Variants of a minibinder against a luciferase domain-containing protein

Target sequence: MTAAQRAMSQLGTWPNLVSGPPRCSVGHAFGAAGHELIHFHADDCADLYLTSSAVQRLLPQLRHSSAIRVRPGDSWITVLLESDTDVQLLLSLVSVALKEHDAHACPSPPCDWERPKAS

Starting minibinder, 94 residues: GAKAMFDFNMMFIQEHVDFLTKNPKALKKLKKLVKKMKKENPENKEKYELIQEFIEAVKKGETKKTRKKMEEIIEMPGAYTLLVDAYAQIHVNN

Structure prediction before any mutation:
Amino acid sequence: MTAAQRAMSQLGTWPNLVSGPPRCSVGHAFGAAGHELIHFHADDCADLYLTSSAVQRLLPQLRHSSAIRVRPGDSWITVLLESDTDVQLLLSLVSVALKEHDAHACPSPPCDWERPKAS
Amino acid sequence: GAKAMFDFNMMFIQEHVDFLTKNPKALKKLKKLVKKMKKENPENKEKYELIQEFIEAVKKGETKKTRKKMEEIIEMPGAYTLLVDAYAQIHVNN
């Protein structure tokens, strides 16, 4: 199994998450309360809606990880998935995302696959 | 490396400690869930008992003991994963 498949298997055991096709129609999504939180667009990474406030608060730590990509002004982060360590990192970040969403329950913004590319 | 991942895990647990300190109902949910998980998973009894000690330290506001228990959880194989599973499940109704 790929690391992404192992991550999806673990997320599938959490009864508060629902899986299904993402709005962008590419890959698999997990969400809570009708909102998509995690997208698996490829076998080697996941995109996670972390909220703007959590991204800003955790930014110094997020930037120190070679497995995490953070783009300026983006509430979605990308976690590269090659090892079980990466899967654990993703699951930890999802737990933080769920905590943030619990208080605010707002829709995730369009993911990178939904946004128009710069010309 | 290993120190960077330890620091990440400490930061992740601290994120939840800060939330639980401000939200007594969430802490109560976590305590109840961990008790249930321990009962349902006797093979993980020692890990859940460590997590219960951590929860009590948070409840009492014992900052140094809380940090010590966070470090013990990160260092005990499998315990950190069980704590993350429990944290994740107390949020967002399904």

The site on this luciferase domain-containing protein was mostly helical. It centred on the target helix spanning T85 to A103, flanked by the helical residues R57, L58 and Q61 and by a loop carrying W14, P15 and N16. Nonpolar target residues such as L89, L91, L93 and V96 lay among polar ones and the charges of R57, K99, E100 and D102. The binder met this surface with helix 1, helix 5 and its C-terminal tail.

However plausible, all structures and binding effects here were predicted, and none was measured. Mutations refer to the binder, and each variant was compared with the parent sequence, meaning the best design up to that point.

The first variant carried F8E in helix 1, where the phenylalanine rested against target Q61, S65, I68 and L89. Predicted affinity fell sharply, and the mutation was dropped. The variant could not be placed reliably on the target, so there were no new contacts to inspect. Glutamate probably cost the binder a broad nonpolar contact while bringing a charge next to target I68 and L89, which could not replace the water it would have to shed.

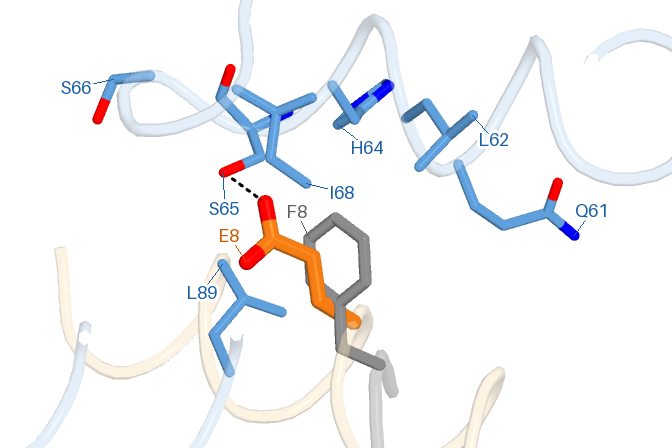
Binder F8E beside target Q61, S65, I68 and L89, with the old side chain in gray, the new one in orange and target residues in blue. Dashes in these pictures mark polar contacts in a single prediction; only those that persist from model to model count as bonds in the text.

F19D and I90A were made together. Binder F19, in helix 1, lay against target K99, while I90, in helix 5, had no consistent contact with the target. By the model, this variant was far less likely to bind, and it was set aside. No dependable complex emerged. Aspartate might seem a natural partner for lysine, but it cannot cover the lysine's hydrocarbon stem as a ring can. Shortening I90 could also have disturbed the binder's own packing, and the two effects could not be separated.

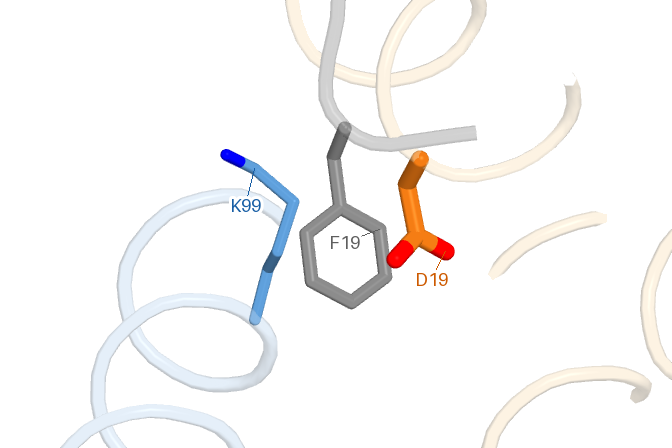
Binder F19D with target K99.

T81M replaced a helix 5 threonine that was hydrogen-bonded to target Q88. Predicted affinity rose, and the variant became the parent sequence. Methionine gave up the hydrogen bond but lay along target Q88 and reached target L91, which binder V84 no longer touched. A surface hydrogen bond competes with water and often contributes little, so a long, flexible side chain covering the leucine was plausibly the better trade.

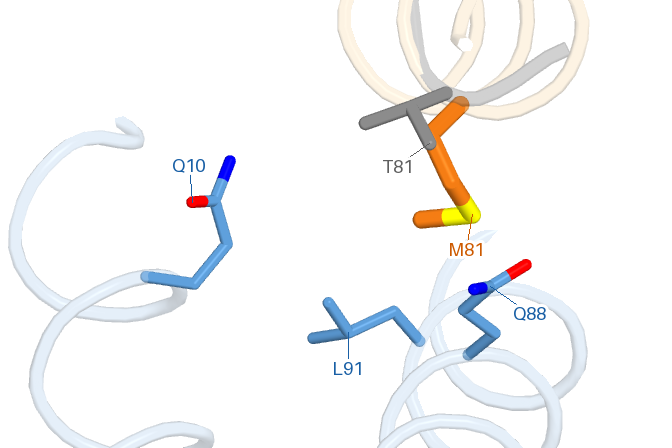
Binder T81M with target Q10, Q88 and L91.

The next variant combined E15Q and V92H. Binder E15, in helix 1, formed salt bridges with target R57 and K99, touched L58 and sat near the like charge of E100. Binder V92, in the tail, touched target A32, A33, H101 and D102. The pair was expected to hurt binding badly and was not kept. The model found no trustworthy arrangement of the two chains. Loss of the salt bridges was a likely cause, although this variant alone could not exclude an effect of the histidine.

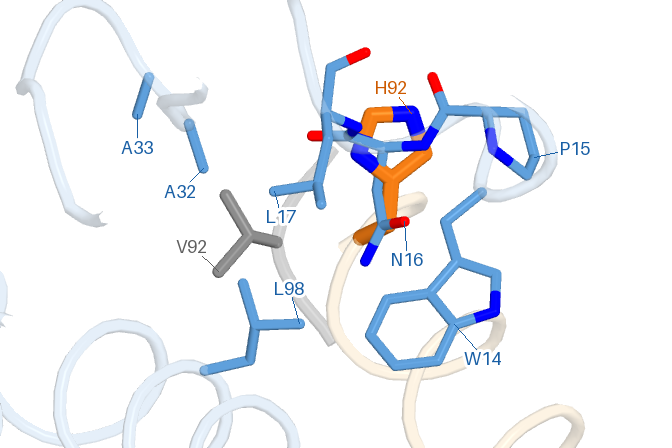
Binder V92H, overlaid on the parent's pose, near target W14, P15, N16, A32 and A33.

F8H and F19W exchanged two helix 1 rings for other aromatics. In the parent sequence, F8 contacted target Q61, L62, S65, I68 and L89, and F19 contacted target K99. Predicted affinity was lower, so both phenylalanines stayed. Binder H8 made a hydrogen bond to the backbone of target Q61 and still touched S65, but it lost the nonpolar partners L62, I68 and L89. Binder W19 remained against target K99. This pointed to the smaller, more polar ring at position 8 as the likelier cause, though neither mutation was tested alone.

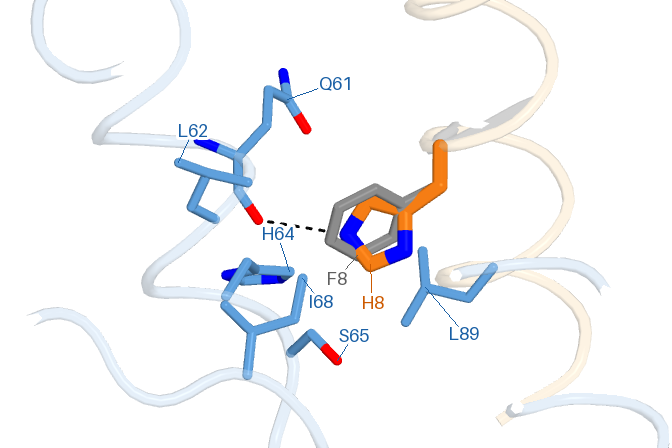
Binder F8H among target Q61, L62, S65, I68 and L89.

M11A in helix 1 was paired with Y87F in helix 5. The methionine had touched target L58 and Q61, and the tyrosine had lain against target S95 and K99. The model rated this variant more likely to bind, and both mutations joined T81M in the parent sequence. Binder A11 kept the contact with target Q61, while F87 only grazed target S95. Nearby, binder F12 gained a contact with target L58, and binder H16 gained one with target K99. Trimming the side chains may have let helix 1 settle more closely, but the gain could be assigned only to the pair.

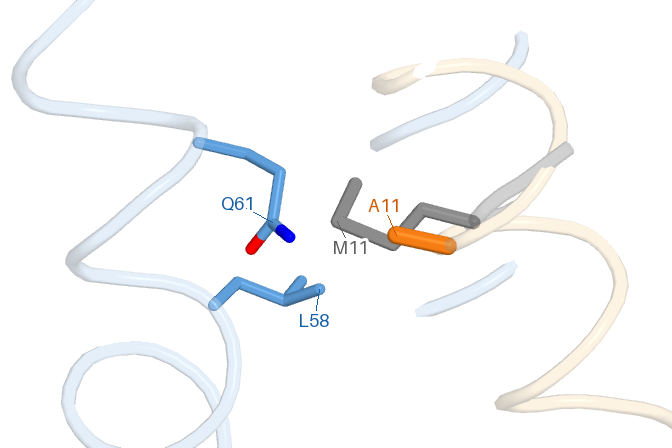
Binder M11A with target L58 and Q61.

E15Q was then made alone. The glutamate still bridged target R57 and K99, with L58 and E100 close by. Predicted affinity was much lower, and E15 was retained. The bound position of the variant was too uncertain to interpret. Because glutamine is nearly the same size as glutamate but neutral, the result suggested that attraction to the two positive target residues outweighed any repulsion from E100. It also meant that E15Q could have accounted for the earlier loss without any contribution from V92H.

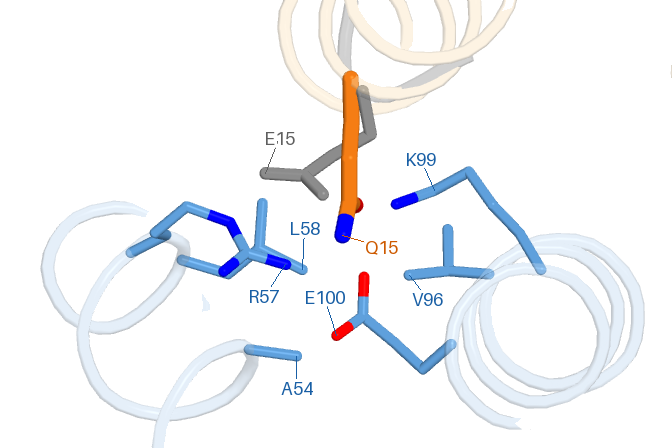
Binder E15Q, overlaid on the parent's pose, with target R57, L58, K99 and E100.

Another variant carried A11G and D85F. Binder A11 touched target Q61, and D85, in helix 5, was hydrogen-bonded to target W14. Predicted affinity stayed about level, and neither mutation was carried forward. The new phenylalanine lay against target W14 and P15, whereas the glycine made no lasting contact and binder F12 lost target L58. Added packing on the target loop may have offset the cost of glycine, which tends to destabilize helices, or both changes may have mattered little.

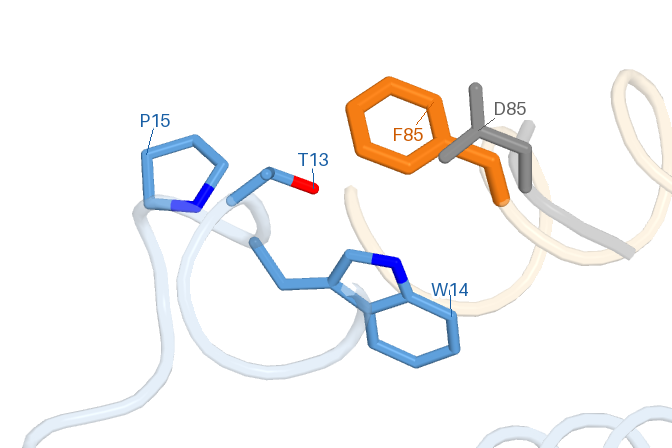
Binder D85F beside target T13, W14 and P15.

H16I and V92K came next. Binder H16, in helix 1, was hydrogen-bonded to target S95 and also touched V96 and K99. In this parent sequence, V92 only brushed target P15 and N16. The mutations were expected to hurt binding severely and were discarded. No reliable bound structure was obtained. Isoleucine would have removed the hydrogen bond and put a branched side chain against the central target helix, which made it a plausible cause, but the added charge in the tail could not be ruled out.

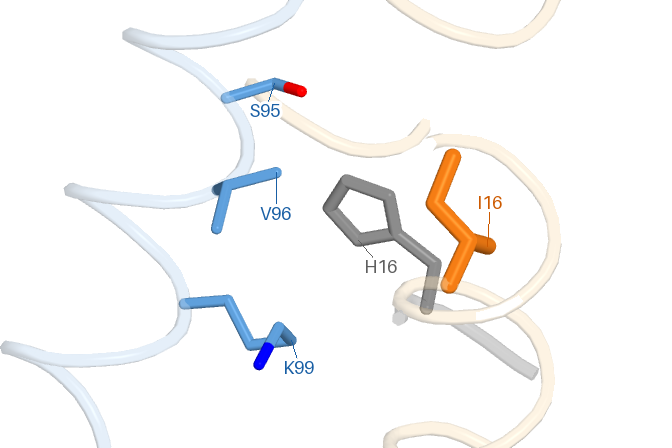
Binder H16I, overlaid on the parent's pose, with target S95, V96 and K99.

M5L altered a residue near the start of helix 1 that touched target T85 and L89. By the model, the variant was about as likely to bind as the parent sequence, which was kept. Leucine held the contact with target T85 but no longer reached L89. This edge of the interface seemed to accept either nonpolar side chain.

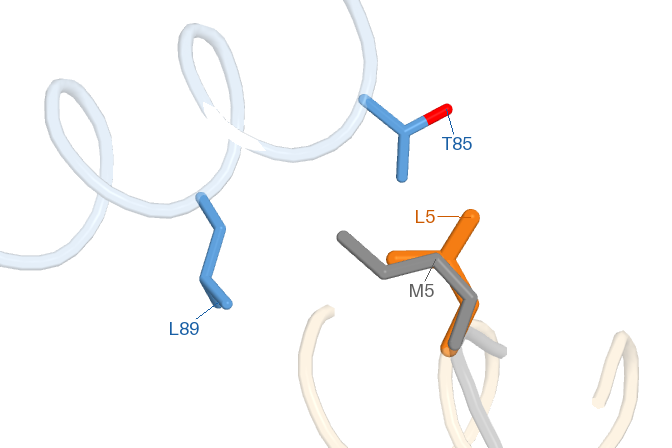
Binder M5L with target T85 and L89.

V92W put a large ring in the tail, where valine had made only glancing contact with target P15 and N16. Predicted affinity was essentially unchanged, and the valine stayed. Tryptophan settled against target A32, A33, H101 and D102, so the contacts did not explain the lack of gain. Holding a mobile tail in place may have cost about as much as the packing returned.

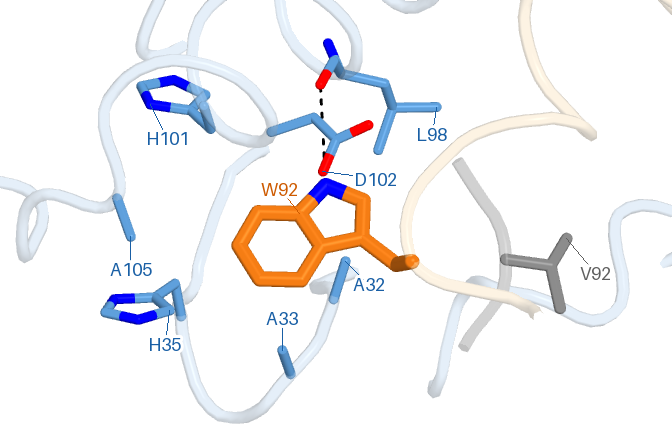
Binder V92W with target A32, A33, H101 and D102, the parent overlaid on the variant's pose.

M81L changed the helix 5 methionine that lay across target Q88 and L91. Predicted affinity fell, and methionine was retained. Leucine touched target Q88 alone, and binder V84 resumed its contact with target L91, as when position 81 held threonine. Nonpolar character was apparently not enough here: of the three residues tried, only the long, unbranched methionine reached target L91.

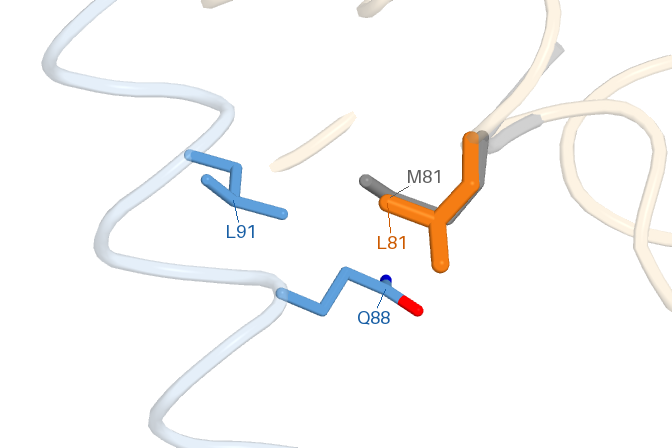
Binder M81L with target Q88 and L91.

F19V shortened the helix 1 side chain that rested on target K99. The mutation was expected neither to help nor to hurt appreciably, and it was not adopted. Valine still touched the lysine, suggesting that a modest nonpolar group sufficed. If F19D had contributed to the earlier loss, its charge was therefore a likelier reason than the missing ring.

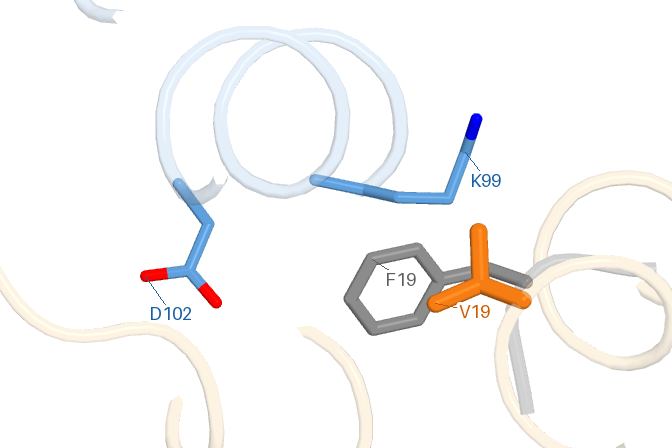
Binder F19V with target K99 and D102.

F8Y added a hydroxyl to a ring that, in this parent sequence, touched target Q61 and S65. The model made this variant much less likely to bind, and F8 stayed. It gave no credible placement on the target. The hydroxyl may have lacked room or a hydrogen-bond partner near target I68, L89 and L93. That reading also fitted the glutamate and histidine variants, since every replacement tried here was more polar than phenylalanine.

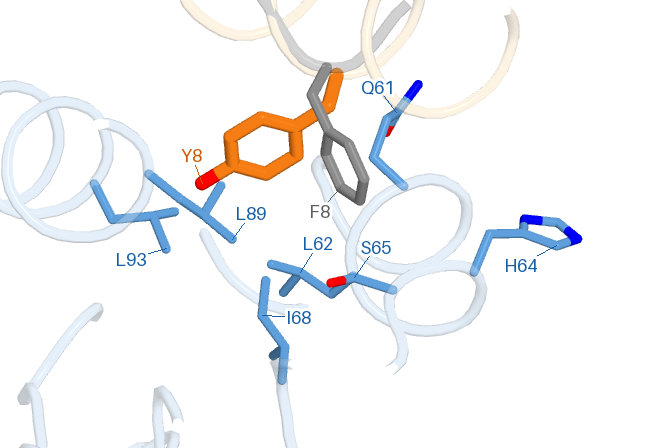
Binder F8Y, overlaid on the parent's pose, among target Q61, S65, I68, L89 and L93.

F12I replaced the ring one turn further along helix 1, which contacted target L58, L89, S92 and L93. Predicted affinity was higher, and the mutation entered the parent sequence. Isoleucine touched target S92 and V96, while binder F8 gained target L93 and lost S65. The smaller side chain may have fitted the central target helix more comfortably and left F8 room to shift toward nonpolar surface.

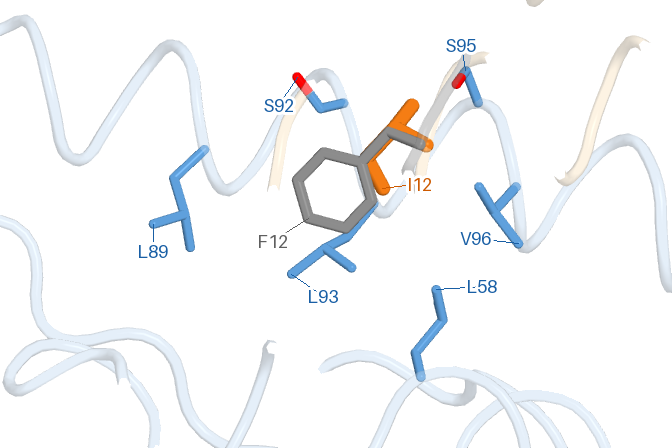
Binder F12I with target L58, L89, S92, L93 and V96.

Q89N shortened a helix 5 glutamine that leaned on target P15. Predicted affinity hardly moved, and the glutamine was kept. Asparagine only skimmed target W14 and P15, which suggested that the original contact had contributed little.

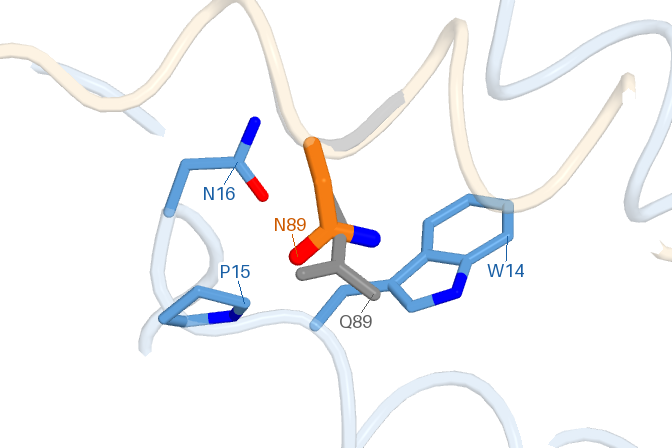
Binder Q89N beside target W14, P15 and N16.

The best design overall carried M11A, F12I, T81M and Y87F. Its predicted affinity was far higher than that of the starting design, and its interface was modelled with confidence.

Final sequence: GAKAMFDFNMAIIQEHVDFLTKNPKALKKLKKLVKKMKKENPENKEKYELIQEFIEAVKKGETKKTRKKMEEIIEMPGAYMLLVDAFAQIHVNN

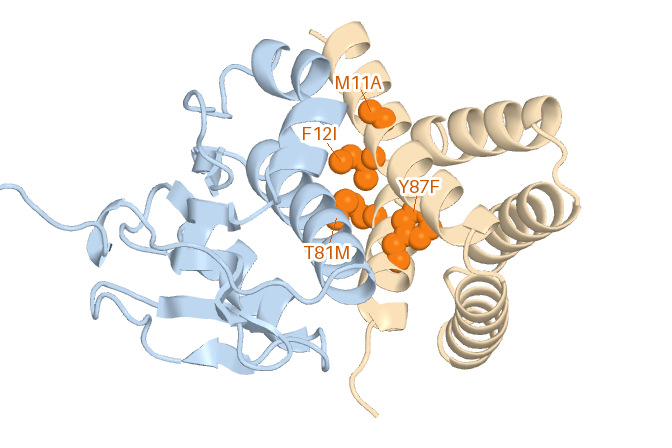
The final complex, with the target in pale blue, the binder in pale orange and the side chains changed by M11A, F12I, T81M and Y87F as orange spheres.

On binder helix 1, the predictions favored phenylalanine at position 8 against target Q61, L89 and L93, isoleucine over phenylalanine at position 12, and a negative charge at position 15 between target R57 and K99. They also supported keeping H16, hydrogen-bonded to target S95, although that evidence came from a double mutation. On helix 5, they favored a long, flexible nonpolar side chain at position 81 that could reach target L91. Binder A11 and F87 were favored as a pair. Binder Y80, A88 and H91 made hydrogen bonds to target S92, N16 and D102 respectively, but were never varied.

Substitutions at binder positions 5, 19, 89 and 92 could leave predicted affinity level, and larger rings at 85 or 92 brought no net gain in the variants tried. The predictions argued against polar groups at position 8, a neutral residue at 15 and a shorter side chain at 81, and less certainly against a negative charge at 19.